# A nanobody against a bacterial DUF559 protein

Our target was a bacterial protein containing a DUF559 domain. The site combined a β-strand with a neighbouring helical surface, partly hydrophobic and partly charged. All structures and binding outcomes here were predicted by computer, and none was measured.

The target sequence: MSTERPRALRKNPTEAERSLWKHLRLRQLEGEKLRRQQPLGRYVVDFVCLEKRLIVELDGGQHAEQVASDAERTAWLESQGFRVVRFWNHHVLNDIEAVKEAIRDALLRR

The starting nanobody: QVQLQESGGGLVQPGGSLRLSCAASGSIDGILSEGWYRQDPGKGRELVALIREDGRTTYAGSVKGRFTISRDNAKNTVYLEMSSLKPEDTAVYYCNALPNMRFSMYEFFWGQGTQVTVSS

Predicted starting complex, target first:
Amino acid sequence: MSTERPRALRKNPTEAERSLWKHLRLRQLEGEKLRRQQPLGRYVVDFVCLEKRLIVELDGGQHAEQVASDAERTAWLESQGFRVVRFWNHHVLNDIEAVKEAIRDALLRR
Amino acid sequence: QVQLQESGGGLVQPGGSLRLSCAASGSIDGILSEGWYRQDPGKGRELVALIREDGRTTYAGSVKGRFTISRDNAKNTVYLEMSSLKPEDTAVYYCNALPNMRFSMYEFFWGQGTQVTVSS
């Protein structure tokens, strides 16, 4: 019973995640269903379109040690047939319309 | 890295025309899209027009039929032909490039901006 209470960190999206979700929810982008905080294997991805097998990840990090961790995560997700695209949080917050166009293009390319 | 240089902005009367240019240099292989955004003071940049590597274009609804985007691959230059300009087209226009994704991270490159002012 105690394990049913969600951890605040698991349910506490960043400002960038909340901002992008406002534009992805309710099939707003190309009519595609995007889901947030979706478990896939051992990972929880920020956003995913299951039908197009597209994962969108947001990143606030600038440190080189995150590259190896991201590479293992990305390799596994790609082995499952997903494409992974990443954006910096600052791009989402400052350039949301450009981020939306990049995601639209990714959804259309298959 | 990609460097973008805009030119062609200026002051024009309503109903007038301008041609904006954006010359790209640096590591320009594999660009997925290029285009124009514009920004009013205190607002974020909004889409004006995009041209993709396969030639498909997208226009904001407010500029369809008045603006035309094109690309000269020999010069690595993208153009925005603006006609029937209105005061509400007044903004700083920014060239944008989205190179092919490297290392899974999308990087947007922006020019410095060029002012377009439409004033009666």
């Amino acid at each position: 019973m105690s394990t049913e209470r969600p951890r605040a960190l698991r349910k506490n999206p960043t400002e960038a995640e909340r901002s992008l979700w406002k534009h992805l929810r309710l099939r707003q982008l190309e009519g595609e269903k995007l889901r947030r905080q979706q478990p896939l294997g051992r990972y929880v991805v920020d956003f995913v379109c299951l039908e197009k097998r597209l994962i969108v990840e947001l990143d606030g990090g600038q440190h080189a040690e995150q590259v190896a961790s991201d590479a293992e995560r990305t390799a596994w997700l790609e082995s499952q047939g997903f494409r992974v695209v990443r954006f910096w949080n600052h791009h989402v917050l400052n350039d949301i319309e450009a981020v939306k166009e990049a995601i639209r293009d990714a959804l259309l390319r298959r | 890295q990609v460097q973008l240089q805009e030119s062609g902005g200026g002051l024009v009367q309503p109903g007038g025309s301008l041609r904006l240019s954006c010359a790209a240099s640096g590591s320009i292989d594999g660009i997925l899209s290029e285009g124009w955004y514009r920004q009013d003071p205190g607002k974020g940049r909004e889409l004006v027009a995009l041209i993709r590597e396969d030639g498909r274009t997208t226009y904001a609804g407010s500029v369809k039929g008045r603006f035309t985007i094109s690309r000269d691959n020999a010069k690595n230059t993208v153009y925005l032909e603006m006609s029937s300009l209105k005061p509400e087209d007044t903004a700083v226009y920014y060239c944008n490039a989205l190179p092919n994704m490297r290392f899974s991270m999308y990087e947007f490159f922006w020019g410095q901006g060029t002012q377009v002012t439409v004033s009666s």

Residues are numbered sequentially along each chain, without an antibody numbering scheme. At the outset, the nanobody's CDR3 loop lay along the target strand from Val85 to Trp88, while CDR2 faced the target's helical Glu101, Asp105 and Arg109. Each mutant was built on the current lead, the best design up to that point.

## CDR3 along the target strand

We began in CDR3 with Met105Glu, which was predicted to weaken binding sharply. The methionine had rested against the target's Asp59, Arg86, Phe87 and Trp88, and the mutant could not be placed reliably. A carboxylate was probably a poor match for aromatic rings and a nearby aspartate.

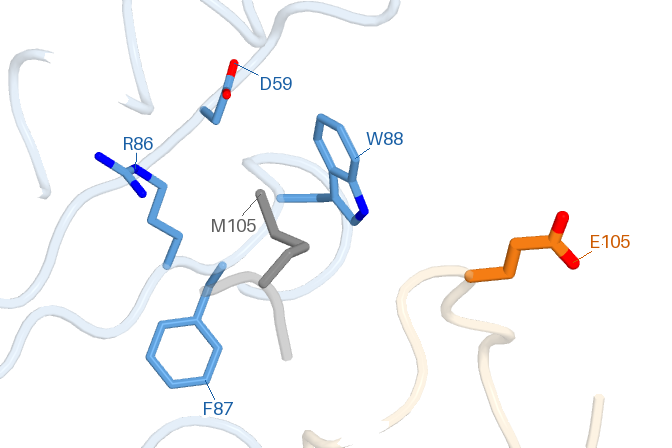
Met105Glu overlaid on the earlier pose near target Asp59, Arg86, Phe87 and Trp88, with the old side chain gray, the new one orange and target residues blue. In every panel, a dashed line is a polar contact in that particular model; some don't hold up in repeat predictions, and the text doesn't count them.

Next door, Tyr106Met left predicted binding essentially unchanged and was not kept. Both residues touched target Val85 and Phe87 and made a backbone hydrogen bond with Arg86. The contact with target Ala102 went, as did the salt bridge from binder Arg56 to target Asp105. The aromatic ring seemed dispensable.

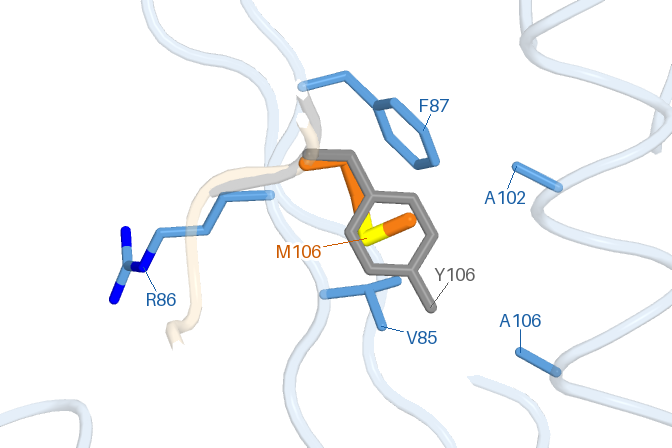
Tyr106Met beside target Val85, Arg86, Phe87 and Ala102.

Combining Leu32Asp in CDR1 with Ser104Asp and Glu107Leu in CDR3 greatly reduced predicted binding. In the current lead, Leu32 grazed target Arg109, Ser104 paired its backbone with target Arg86, and Glu107 hydrogen-bonded to target Trp88. No dependable complex emerged, and the three effects could not be separated.

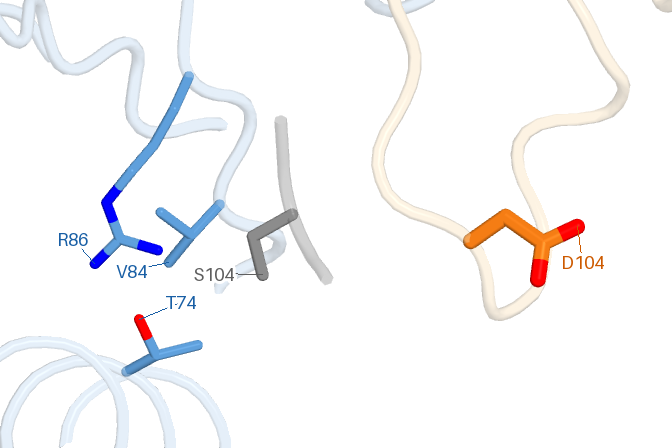
Ser104Asp overlaid on the earlier pose, with target Thr74, Val84 and Arg86.

Glu34Leu in CDR1, together with Tyr106Val and Phe108Ile in CDR3, was predicted to destabilize the complex. Position 34 had no stable target contact before or after. Valine kept the backbone bond to target Arg86 and the contact with Phe87, but lost Val85. Phe108 had nestled among target Phe87, His91, Ala98, Val99 and Ala102, whereas isoleucine reached only His91 and Ala98. Thinner packing may have contributed, though no mutation could be singled out.

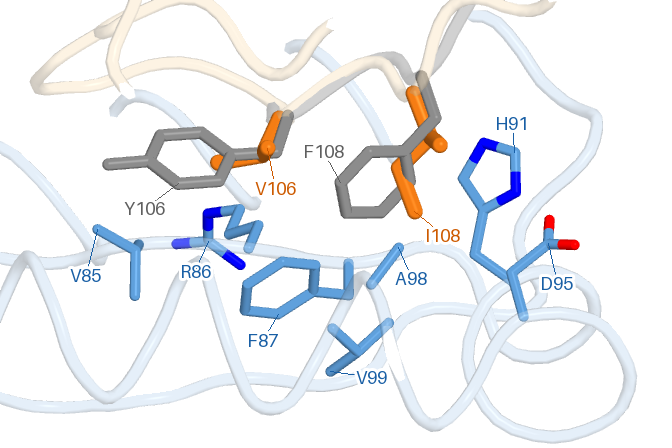
Tyr106Val and Phe108Ile near target Val85, Arg86, Phe87, His91 and Ala98.

With Glu107Met alone, predicted binding fell steeply. Methionine lay against target Trp88 and His91 but gave up glutamate's hydrogen bond to Trp88. Binder Arg52 also lost its salt bridge to target Glu101, and binder Met101 left target Val85. Hydrophobic contact apparently could not replace a good hydrogen-bond acceptor.

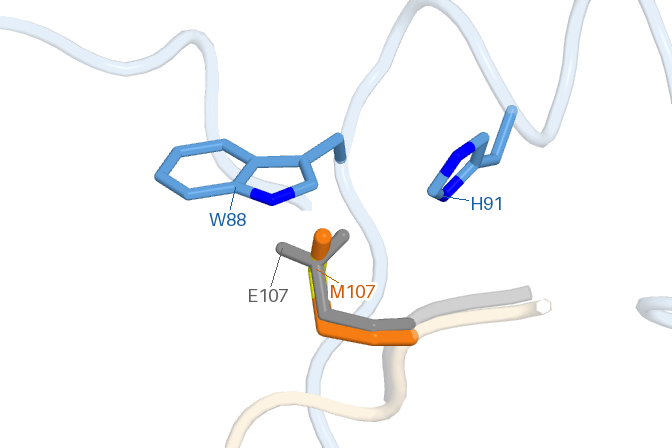
Glu107Met beside target Trp88 and His91.

Enlarging the neighbouring ring through Phe108Trp was predicted to weaken binding. Tryptophan retained target Phe87, His91, Ala98 and Val99 but lost Ala102, and binder Arg52 again parted from target Glu101. The pocket may have been too tight for the larger indole.

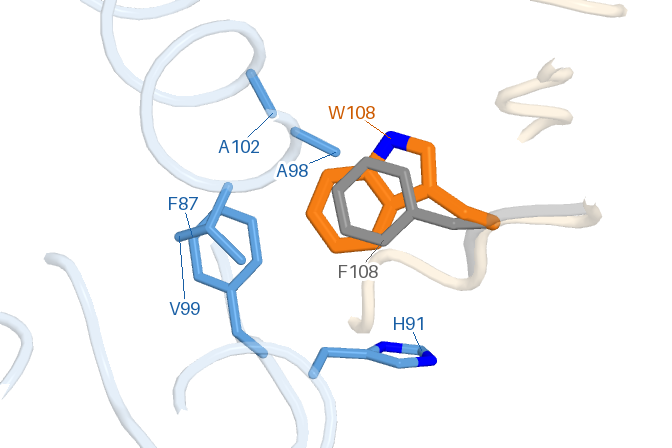
Phe108Trp among target Phe87, His91, Ala98, Val99 and Ala102.

The charge reversal Glu107Arg was predicted to destabilize the complex severely, and no reliable binding arrangement was found. Arginine's side chain cannot accept a hydrogen bond as glutamate's can, which again suggested that the bond to target Trp88 mattered.

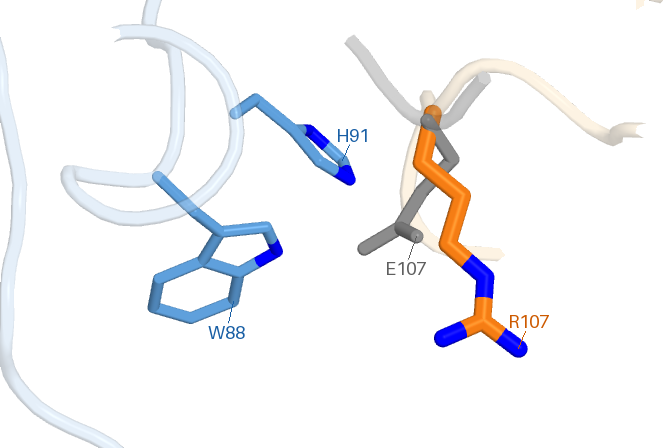
Glu107Arg overlaid on the earlier pose, with target Trp88 and His91.

## CDR2 and CDR3 across helix and strand

Arg52Ala in CDR2, with Leu98Arg and Tyr106Phe in CDR3, brought a large drop in predicted binding. The set removed the arginine that bridged to target Glu101 and Asp105, put a charge where leucine had met target Ala102, and took the hydroxyl from the ring beside target Phe87. Lost charge pairing or a buried arginine could have been responsible, but the mutant's placement was too uncertain to tell.

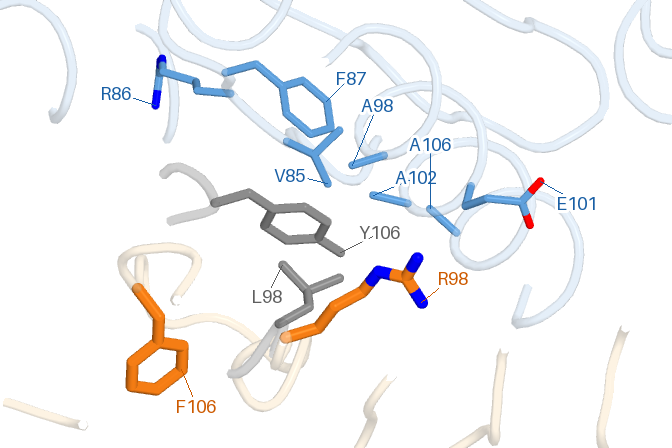
Tyr106Phe and Leu98Arg overlaid on the earlier pose, near target Val85, Phe87, Glu101 and Ala102.

Predicted binding was reduced when Glu53Pro and Arg56Leu in CDR2 accompanied Met105Leu in CDR3. Glu53 and Arg56 had formed salt bridges with target Arg109 and Asp105, respectively, and their replacements made no lasting contact. Leu105 touched only target Phe87, and the whole nanobody shifted. Both charge pairing and packing had eroded, so either may have mattered.

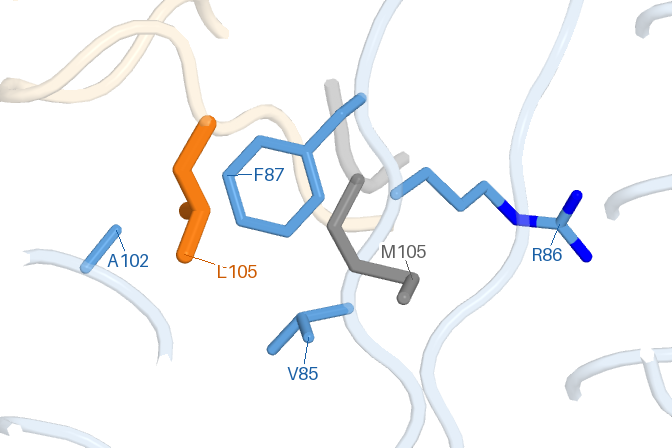
Met105Leu with the old binder overlaid on the new pose, near target Val85, Arg86, Phe87 and Ala102.

Ser104Asn in CDR3 was predicted to strengthen binding, and this mutant replaced the starting design as the current lead. Asparagine preserved the backbone pairing with target Arg86 and added hydrogen bonds to target Glu78 and the backbone of Val84. Its longer amide side chain presumably reached partners that serine could not, outweighing a lost contact between binder Tyr106 and target Ala102.

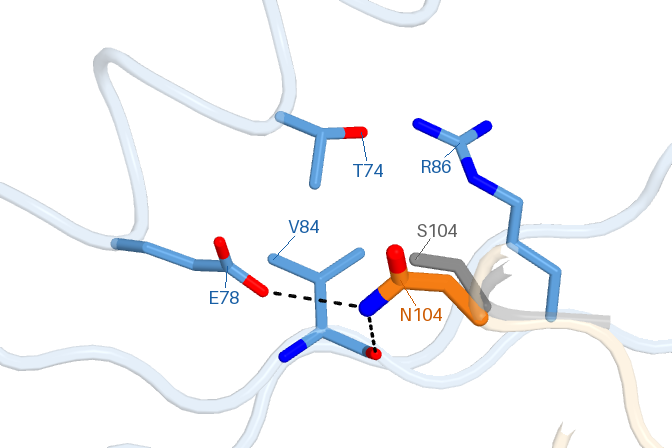
Ser104Asn with target Thr74, Glu78, Val84 and Arg86.

On that background, Phe108Val was predicted to weaken binding drastically. Phenylalanine had spanned the gap between target Phe87 on the strand and Ala98, Val99 and Ala102 on the helix. The mutant found no convincing placement, perhaps because valine was too short to fill that space.

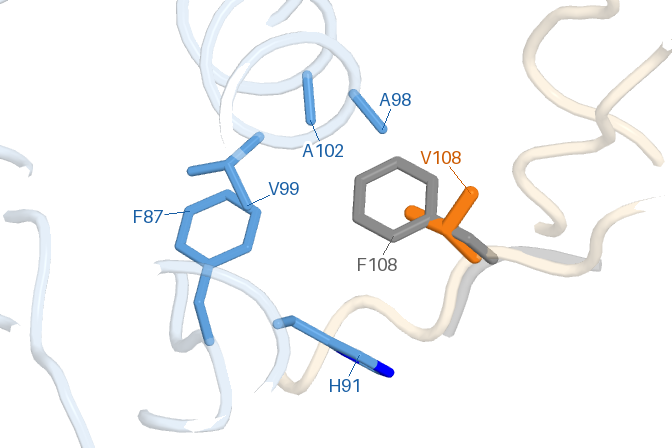
Phe108Val with target Phe87, His91, Ala98, Val99 and Ala102.

Glu53Asp in CDR2 made little difference to predicted binding and was not carried forward. The shorter acid still formed a salt bridge with target Arg109, suggesting some tolerance in reach. Elsewhere, binder Tyr106 regained target Ala102, while binder Arg56 lost its bridge to target Asp105.

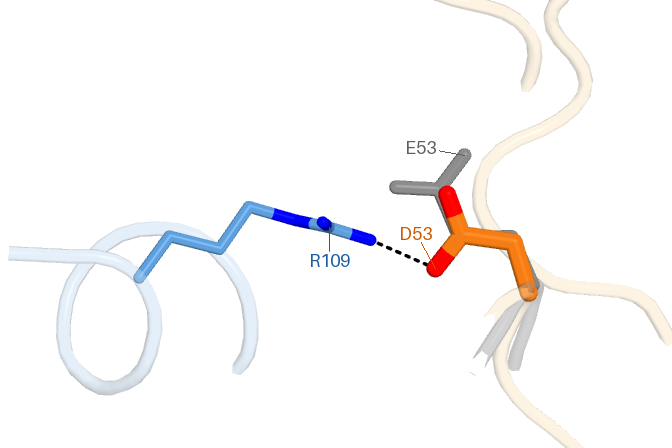
Glu53Asp beside target Arg109.

Leu32Ile in CDR1, joined by Phe103Gly and Phe108Ile in CDR3, was predicted to destabilize the complex greatly. Residue 32 moved from target Arg109 to Asp105, residue 103 lost a faint touch on target Arg86, and residue 108 no longer reached target Phe87 or Ala102. The binder's framework residues Tyr37 and Leu47 also lost contacts with the helix. Glycine may have loosened CDR3, but its effect was not isolated.

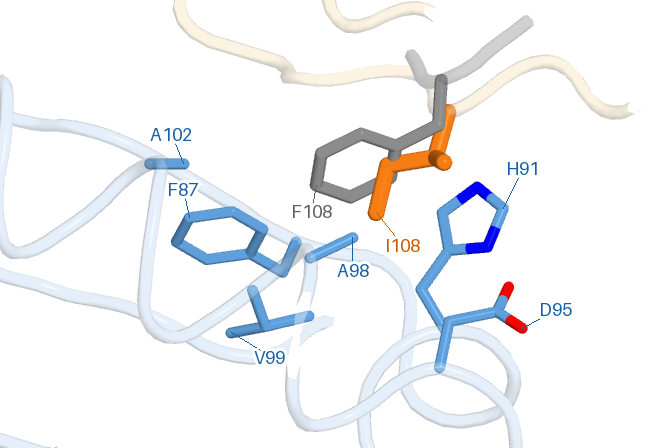
Phe108Ile among target Phe87, His91, Ala98, Val99 and Ala102.

## The helical face and the adjoining pocket

At the base of CDR3, Leu98Phe reduced predicted binding. Both side chains lay against target Ala102, and binder Tyr106 even recovered its contact with that alanine. The contacts did not explain this result.

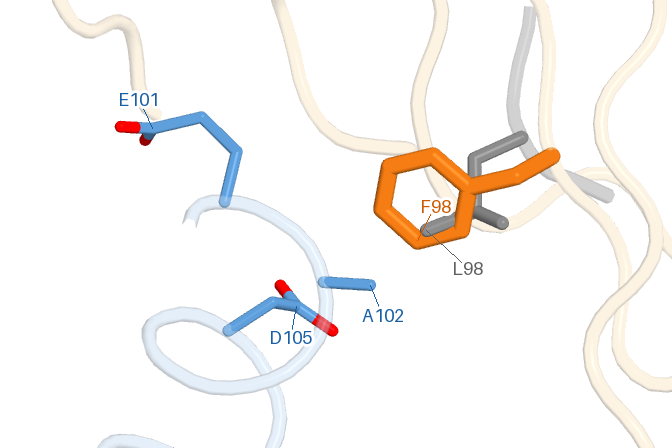
Leu98Phe near target Glu101, Ala102 and Asp105.

Thr58Arg in CDR2, with Leu98Ile and Tyr106Val in CDR3, improved predicted binding, and all three joined Asn104 in the current lead. Where threonine had made no consistent contact, arginine formed a salt bridge with target Glu101 and leaned against target Arg104 despite their like charges. Ile98 only brushed target Ala102, while Val106 lost target Val85 but kept Phe87 and the backbone bond to Arg86. Binder Arg52 settled against the similarly charged target Arg109, and binder Arg56 lost its bridge to target Asp105. The new salt bridge was a plausible source of the gain, although the three mutations were tested together.

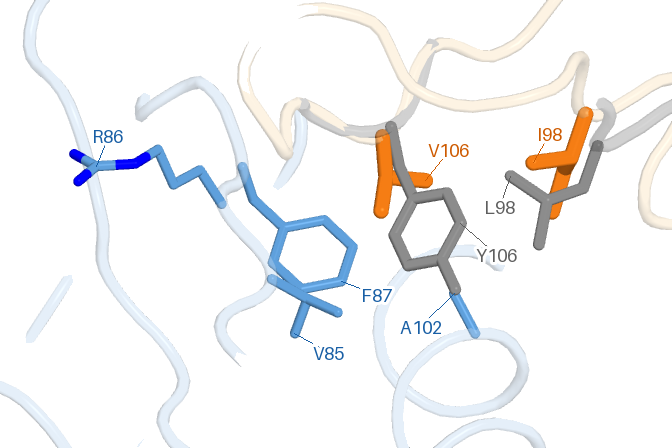
Tyr106Val and Leu98Ile with target Val85, Arg86, Phe87 and Ala102.

Predicted binding dropped sharply with Phe108Ser. The ring had still occupied its pocket between target Phe87 and the helix, and the mutant yielded no trustworthy complex. A small polar side chain probably left that largely hydrophobic space unfilled.

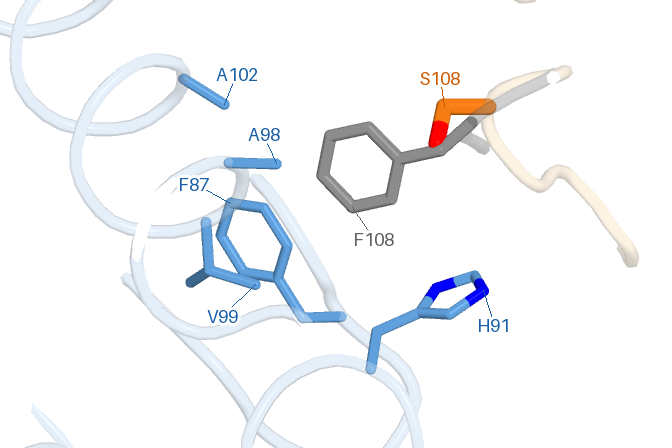
Phe108Ser overlaid on the earlier pose, with target Phe87, His91, Ala98, Val99 and Ala102.

Phe108Ile, now on its own, left predicted binding about the same and was not adopted. Isoleucine retained only target His91 and Ala98, while the binder's framework Trp110 gained a hydrogen bond to target Asp95, which may have compensated. In this background, then, a sufficiently large aliphatic side chain could apparently stand in for the ring.

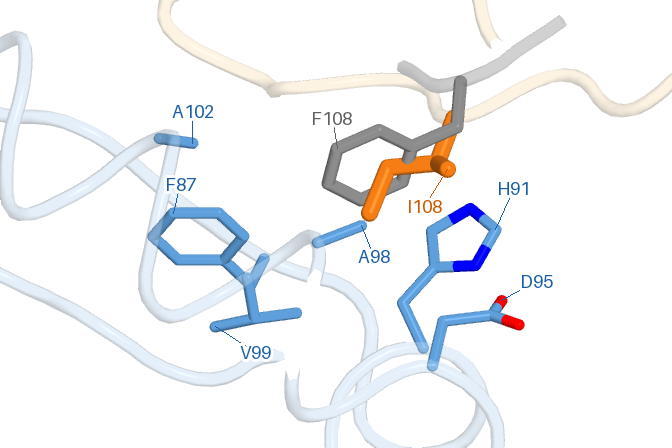
Phe108Ile near target Phe87, His91, Asp95 and Ala98.

Back in CDR2, Arg58Tyr was predicted to weaken binding severely. Tyrosine made no persistent target contact, forfeiting the salt bridge to target Glu101 and the packing against Arg104, and binder Arg52 drew away from target Arg109. This supported the idea that a long, positively charged side chain suited position 58.

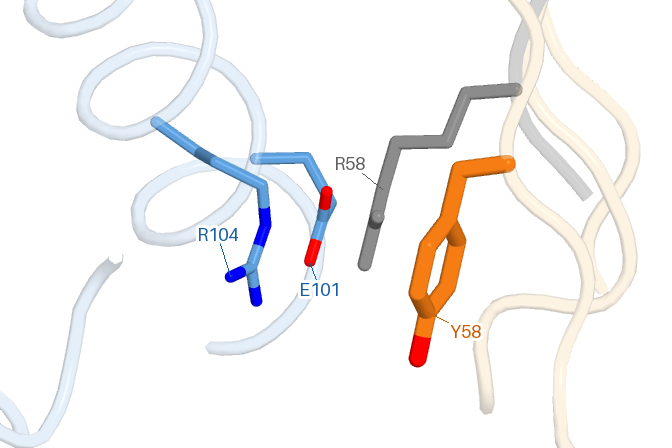
Arg58Tyr beside target Glu101 and Arg104.

## The interface as a whole

The best design carried Thr58Arg, Leu98Ile, Ser104Asn and Tyr106Val. Its interface was modelled with confidence, and its predicted binding was greatly improved over the start.

Its sequence: QVQLQESGGGLVQPGGSLRLSCAASGSIDGILSEGWYRQDPGKGRELVALIREDGRTRYAGSVKGRFTISRDNAKNTVYLEMSSLKPEDTAVYYCNAIPNMRFNMVEFFWGQGTQVTVSS

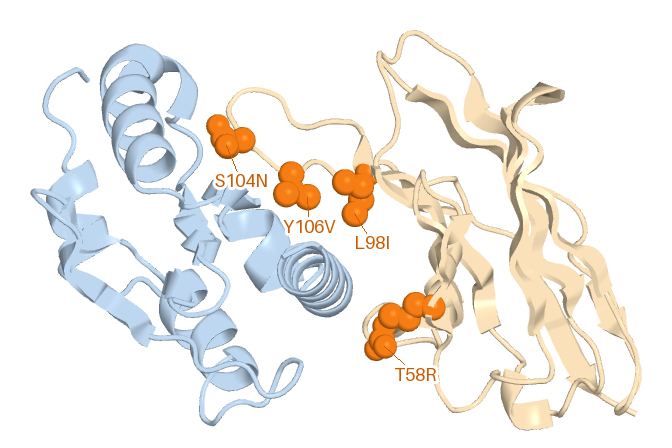
The final complex, with the target pale blue, the binder pale orange and side chains that differ from the start as orange spheres.

So what did this target want from a binder? Along the strand, the predictions favored CDR3 backbone pairing with target Arg86 through binder positions 104 and 106. Asparagine at 104 added hydrogen bonds to target Glu78 and Val84, while 106 accepted tyrosine, methionine or, alongside other mutations, valine. The predictions also favored a flexible hydrophobic methionine at binder position 105 and a hydrogen-bonding glutamate at 107, facing target Trp88.

Between strand and helix, they favored a substantial hydrophobic residue at binder position 108: phenylalanine, or isoleucine in the final background. Along the helix, they favored complementary charges, with binder Arg58, Arg52 and Glu53 meeting target Glu101, Asp105 and Arg109, respectively. Binder Tyr37, Leu47, Leu50 and Trp110 supplied surrounding packing, though none was varied.

On the same computed evidence, the things to avoid in the binder were glutamate at 105, loss of the acceptor at 107, phenylalanine at 98, tyrosine in place of Arg58, and a residue at 108 as small as valine or serine or as large as tryptophan.